A tryptophan in a loop of the target, a DUF2247 domain-containing protein, is the most distinctive residue of the site that this nanobody faces. Every structure here is a prediction, and every effect on binding is a computed judgement of the modelled interface, not a measurement.

Target sequence: MKLADFRKRGLKYSWKTIYVGITQFFLTEEAISDYAVELMEKGDDSEIICDLAWQVDSNDLDQVLSDIKNSFFPNLKVEEIKQEERKLRLIHLTDLKEKNLDEKELLEEITKFYDDHDYPEEMASFIPYMPQEFASTNQDMVNRFYDFLRSEKTKLISELKGNCEQIR

Starting nanobody: EVQLVESGGGLVQAGGSLRLFCAASGFTPEVLMSAWLRQAPGKRREWVALILDEGIKAYADSVKDRFTISRDNAKNTVSLQMNSLKPEDTAIYFCARKDSGGNGLWGQGTQVTVSS

In silico complex, binder last:
């Protein structure tokens, strides 16, 4: 996953997104310098941003992530973490949809994501091994997956409209 | 294998000027940015000037308006013009570059000494 994947889908990102994305293995450490360079291109010449673009004398990713948190969002709430997770999840699952897998292969990849990401409750209705309210075909579950992606994108865009969060 | 080699260091009086050069030998991969850094005795290494591939420049506050980073693509060199030098500018100066894959390459450094 790259920061360009957010831009393709009209989703905003910030230092919170990069922090959560790296700690949850959606993003690699390259995202730090990529975002810092983007901020420099927008005119941010502060020393912290230039340090992050170059990452002077640091090979310790944990320390770099701690410095980002302390500099830009020292009080990260659980609700904010969940919002970033939902954005990262939406991008990943939309990428799976765009691979044009057959229904069985697609459901297998969706199920792998579900298993690897602590069983998100809002995904249960299209996971083949989970109890379903009604008998479901593979096509029924794939249709619920598509509805989920559309609904999540709408919700995330709506939730961000009321947010006056800094771009940094 | 690519090597960065700094040159132009030396001893200069306060208020004087020096120009540092950084040449790359061998094949150079696609570069995201080039930088000059310095390390004073007993201090950590710090960046002083950056130049992005598209030409955007940034400077540390301590050297702003005194130092100028430049790039010569024909010679595959990066230079640092240092004007109005102060004793606190005394350090080993390193050139460095980062490629688009995030890999860093460092020079061995050149000494700059500014006498009062």
């Amino acid at each position: 996953m790259k920061l360009a994947d957010f831009r393709k889908r009209g989703l905003k990102y910030s230092w919170k997104t990069i922090y959560v994305g790296i700690t949850q293995f959606f993003l690699t450490e390259e995202a730090i310098s990529d975002y810092a360079v983007e901020l420099m291109e927008k005119g941010d010449d502060s020393e912290i941003i230039c340090d992050l673009a170059w990452q002077v004398d640091s090979n310790d990713l944990d320390q770099v992530l701690s410095d980002i948190k302390n500099s830009f969002f020292p009080n990260l709430k659980v609700e904010e973490i969940k919002q970033e997770e939902r954005k990262l999840r939406l991008i990943h699952l939309t990428d799976l949809k765009e691979k044009n897998l057959d229904e069985k292969e697609l459901l297998e990849e969706i199920t792998k994501f579900y298993d690897d990401h602590d069983y998100p409750e809002e995904m249960a209705s299209f996971i083949p091994y989970m109890p379903q309210e009604f008998a479901s075909t593979n096509q029924d579950m794939v249709n619920r997956f598509y509805d989920f992606l559309r609904s999540e994108k709408t919700k995330l865009i709506s939730e961000l409209k009321g947010n006056c969060e800094q771009i940094r | 294998e690519v090597q960065l080699v700094e040159s132009g260091g030396g001893l200069v009086q306060a208020g004087g000027s020096l120009r540092l050069f950084c040449a790359a030998s061998g094949f150079t991969p696609e570069v995201l940015m080039s930088a000059w850094l310095r390390q004073a005795p007993g201090k950590r290494r710090e960046w002083v000037a950056l130049i992005l591939d598209e030409g955007i420049k940034a400077y540390a506050d301590s050297v702003k308006d005194r130092f100028t980073i430049s790039r010569d693509n024909a010679k595959n060199t990066v230079s640092l013009q240092m004007n109005s030098l102060k004793p606190e500018d005394t350090a080993i100066y390193f050139c460095a570059r980062k490629d688009s894959g995030g890999n860093g390459l460092w020079g061995q450094g050149t000494q700059v000494t500014v006498s009062s």

Residues are numbered sequentially along each chain, not by an antibody scheme, and all mutations are in the binder. Initially the tryptophan, target W54, lies against binder M33, A35, L37, A96, K98 and W106. The site also includes the target's hydrophobic V37, M40 and C50 and its acidic E41, D45, E47 and D51. Each mutant is compared with the template, the best design so far.

The first mutant has L to K at position 52 in CDR2, where the leucine rests against target V37 and M40. The mutation is predicted to impair binding and is dropped. No reliable pose emerges, plausibly because a charge is poorly tolerated on this hydrophobic patch.

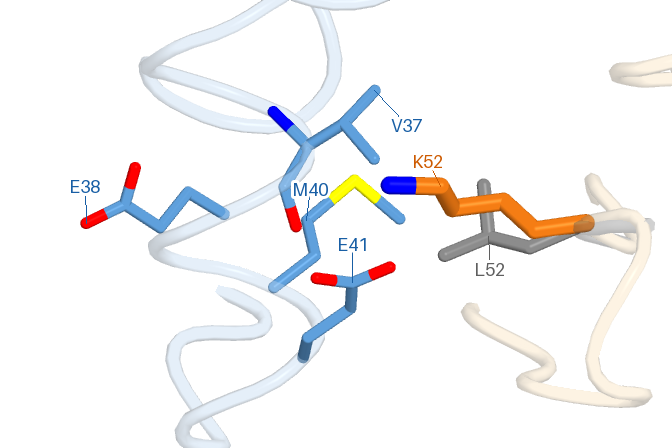
L to K at position 52, overlaid on the template's pose, with the old side chain in gray, the new one in orange and target V37, E38, M40 and E41 in blue. In every panel, a dashed line is a polar contact in that particular model; a bond that most other predictions lack is treated as absent in the text.

A to E at position 35 replaces a CDR1 alanine that contacts target W54. The predicted effect is negative, so alanine stays. The binder cannot be placed with confidence; glutamate is probably too large and polar for the space beside the ring.

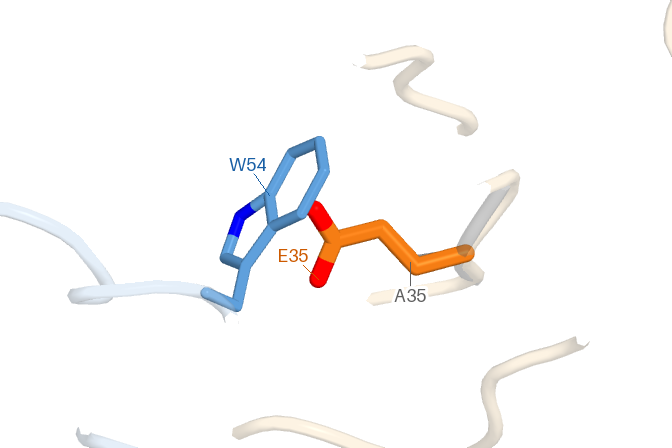
A to E at position 35 beside target W54, overlaid on the template's pose.

A to G at position 35 instead removes the methyl group facing target W54. Predicted binding is essentially unchanged, and the template stands. Glycine only grazes the ring, which gains packing from binder W47 and loses it from K98 and W106. The methyl group appears dispensable here.

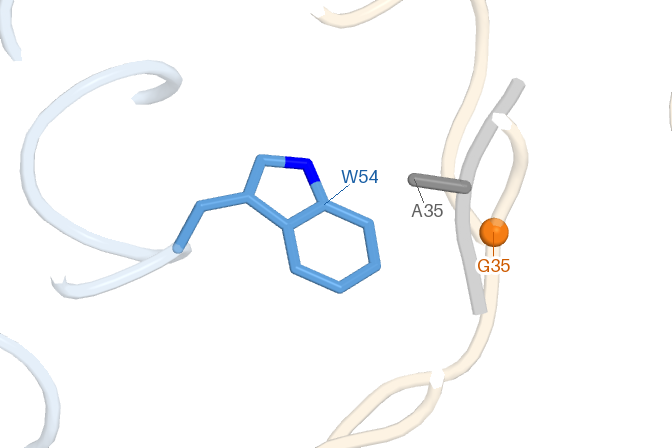
A to G at position 35, with target W54.

In CDR3, G to Q at position 104 adds a side chain where there is no stable target contact. This mutant is expected to be a stronger binder and becomes the template. The glutamine brushes target W54 and Q55, while binder L50 moves from target M40 to W54. Fuller coverage of the loop may help, although such light contacts explain little.

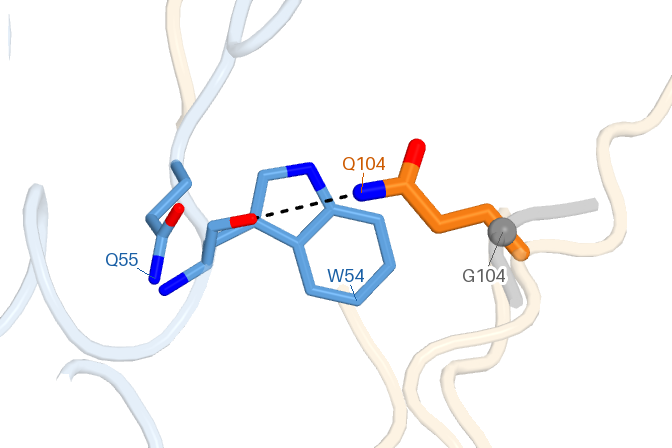
G to Q at position 104, with target W54 and Q55.

I to K at position 56 alters a CDR2 residue lying against target E41. The predicted effect is neutral, and isoleucine is retained. The lysine forms no salt bridge with E41 and merely skims target M40 and G43, while binder L50 returns to M40. A nearby acid apparently does not guarantee a charge pair.

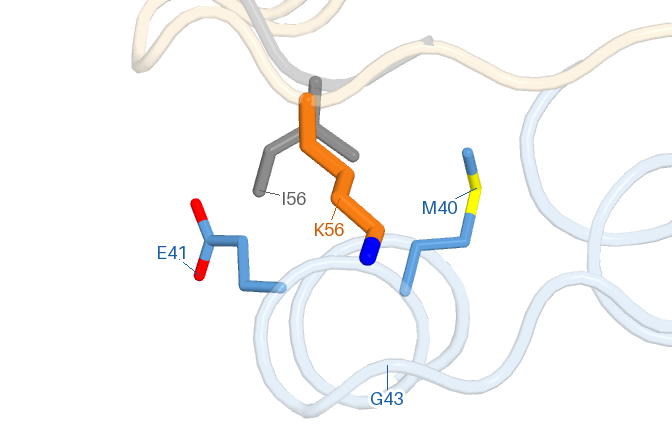
I to K at position 56, with target M40, E41 and G43.

G to N at position 102 changes another CDR3 glycine that lacks a lasting contact. It is predicted to improve binding and is carried forward. The asparagine makes only a glancing contact with target E29, which does not account for the gain; it may restrict the loop's flexibility.

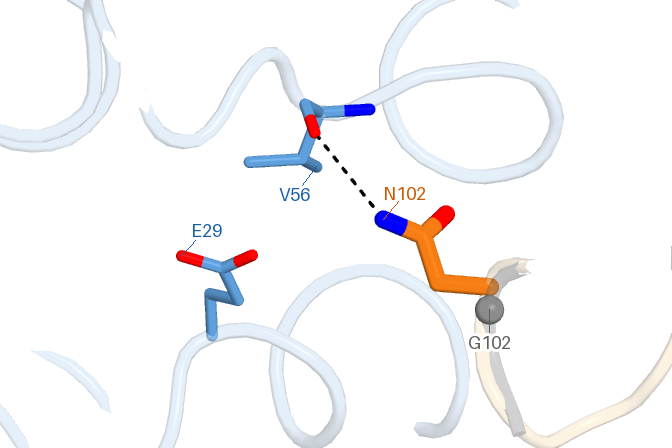
G to N at position 102, with target E29 and V56.

A to V at position 58 enlarges a CDR2 residue just within reach of target M40, D45 and C50. A weaker binder is expected, and the template is kept. Valine contacts target D45, and new packing forms on target M40 and D51, but binder M33 leaves target A53, and binder E54 and I56 leave target E41. These losses may outweigh the gains.

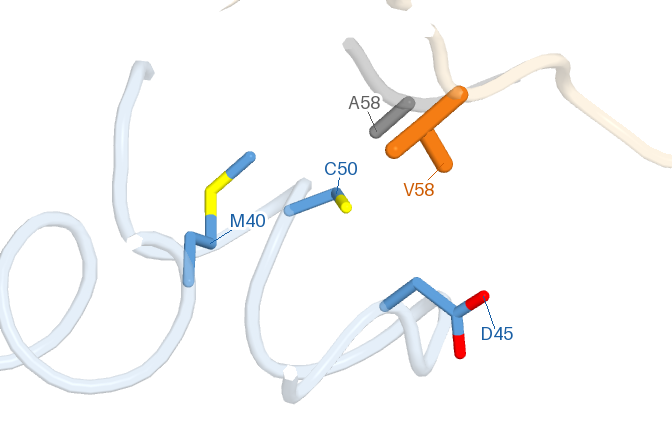
A to V at position 58, with target M40, D45 and C50.

L to K at position 52 is now made on the template carrying N102 and Q104, where the leucine still covers target V37 and M40. The predicted effect is strongly negative, and leucine remains. Again there is no dependable pose, suggesting that this arrangement relies on the hydrophobic contact.

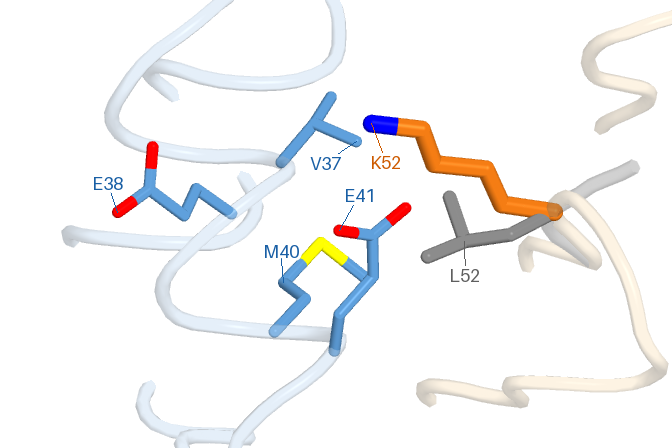
L to K at position 52 near target V37 and M40, overlaid on the template's pose.

A double mutant combines A to G at position 35 with N to H at position 102; the alanine contacts target W54 and the asparagine grazes target E29. The pair is predicted to impair binding and is discarded. The pose shifts, with histidine hydrogen bonding to target D34 and glycine scarcely reaching W54. Binder L32 loses target V37, and binder W47 trades its hydrogen bond to target D51 for packing. The glycine alone is neutral on an earlier template, so either the histidine or the combination may be responsible.

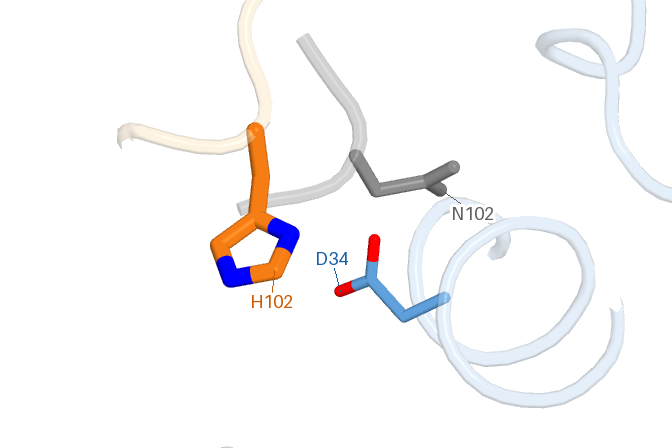
N to H at position 102 beside target D34, with the template overlaid on the mutant's pose.

Q to E at position 104 changes a glutamine that, in the current template, lies against target W54 and hydrogen bonds to its backbone. This mutant is expected to bind more weakly, so glutamine stays. Glutamate only brushes target W54 and Q55, and binder K98 loses its hydrogen bond to the target A53 backbone. A likely reason is that a carboxylate, unlike an amide, cannot donate a hydrogen bond to a backbone carbonyl.

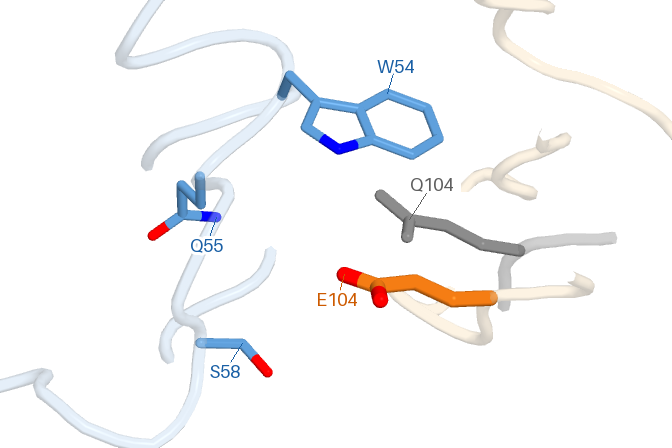
Q to E at position 104, with target W54, Q55 and S58.

M to Y at position 33 replaces the CDR1 methionine that sits against target A53 and W54. The mutation is predicted to impair binding severely and is not kept. No trustworthy pose results; the rigid ring may not fit where a flexible chain does.

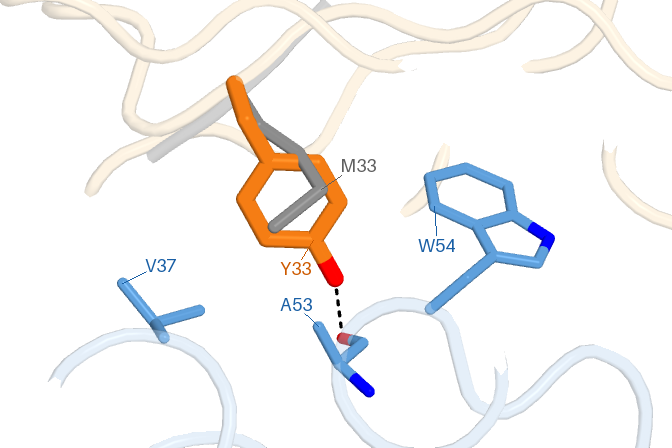
M to Y at position 33, with target V37, A53 and W54.

M to S at position 33 puts a small polar residue at the same contact with target A53 and W54. A much weaker binder is expected, and methionine is retained. The placement is again uncertain. Serine probably leaves hydrophobic space unfilled, so both size and shape seem to matter here.

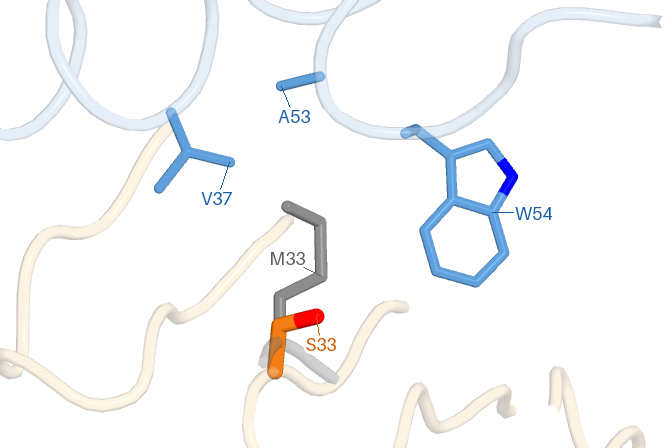
M to S at position 33 near target V37, A53 and W54, overlaid on the template's pose.

At the base of CDR3, A to P at position 96 alters another residue touching target W54. The predicted effect is negative, leaving the template unchanged. Proline keeps that contact, so the interface offers no explanation; it may strain the backbone leading into the loop.

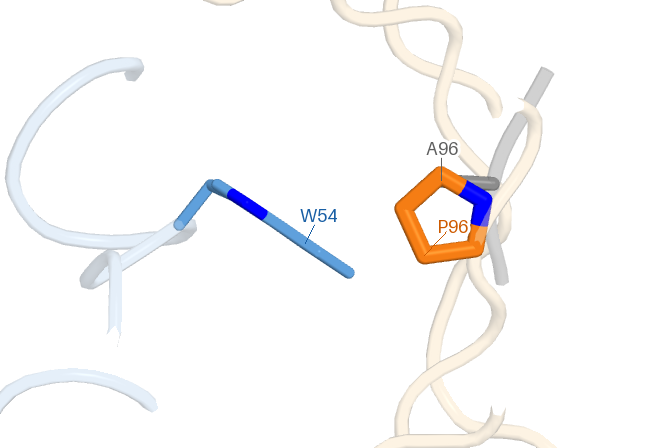
A to P at position 96, with target W54.

K to M at position 98 replaces a CDR3 lysine that leans on target W54 and hydrogen bonds to the backbone of target A53 and W54. The mutation is predicted to improve binding and enters the template. Methionine nestles against target V37, A53 and W54, and the pose shifts. Binder R44 now forms a salt bridge with target D51 and contacts target D60, while binder M33 exchanges target A53 for M40. Binder L32 loses target V37, and binder W47 loses its hydrogen bond to D51. Hydrophobic packing and the new framework contacts probably more than repay the lost bonds.

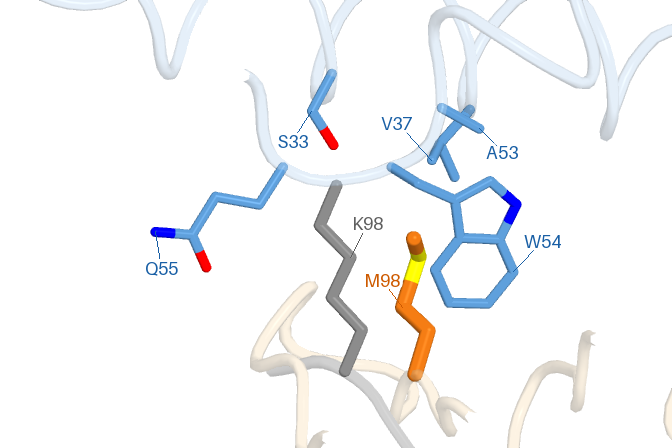
K to M at position 98, with target V37, A53 and W54.

L to K at position 52 is next paired with A to L at position 58. In this template, binder L52 only grazes target M40, and binder A58 only grazes target C50. The predicted effect is positive, and both mutations are kept. The lysine forms a salt bridge with target D45, and the new leucine rests against the same residue. Elsewhere, binder R44 reaches target Q63, binder R45 and N102 gain hydrogen bonds to target D60 and S33 respectively, and binder L50 leaves target M40. The earlier shift may have freed position 52 from its hydrophobic role, but neither mutation can be credited alone.

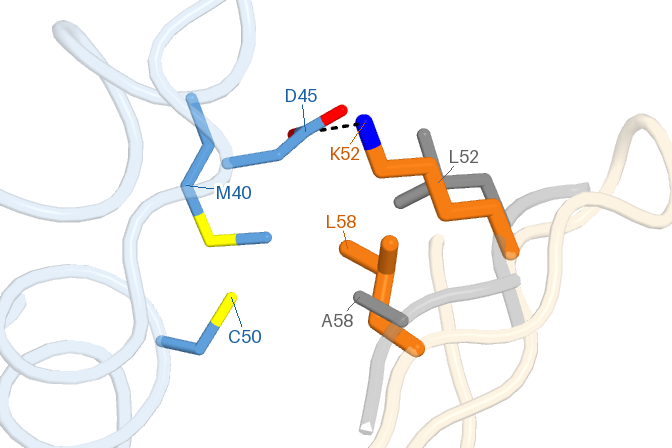
L to K at position 52 and A to L at position 58, with target M40, D45 and C50.

This mutant, carrying K52, L58, M98, N102 and Q104, is the best design overall. Its interface is modelled with confidence, and it is expected to be a far stronger binder than the starting nanobody.

Final nanobody: EVQLVESGGGLVQAGGSLRLFCAASGFTPEVLMSAWLRQAPGKRREWVALIKDEGIKLYADSVKDRFTISRDNAKNTVSLQMNSLKPEDTAIYFCARMDSGNNQLWGQGTQVTVSS

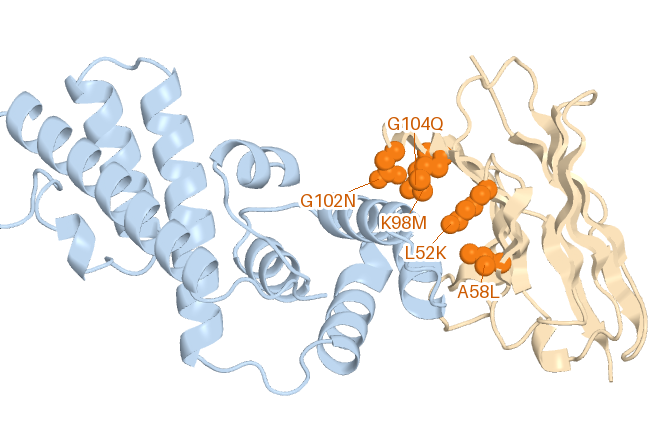
The final complex, with the target in pale blue, the binder in pale orange and the side chains that differ from the start as orange spheres.

The predictions favor a binder that surrounds target W54 with hydrophobic side chains: methionines at positions 33 and 98, small residues at 35 and 96, and framework L37, W47 and W106. Neutral amides suit the rim, where binder Q104 hydrogen bonds to the backbone of target A53 and Q55, and binder N102 to target S33 and D34. Positive charges appear useful where they reach an acid, as binder R44 does with target D51 and D67, and binder K52, accompanied by L58, does with target D45.

The predictions disfavor tyrosine or serine at binder position 33, glutamate at 35 or 104, proline at 96 and, in the earlier pose, valine at 58. They also disfavor lysine at 52 while that position covers target V37 and M40, so the side chain a position needs can depend on the pose and on its neighbors.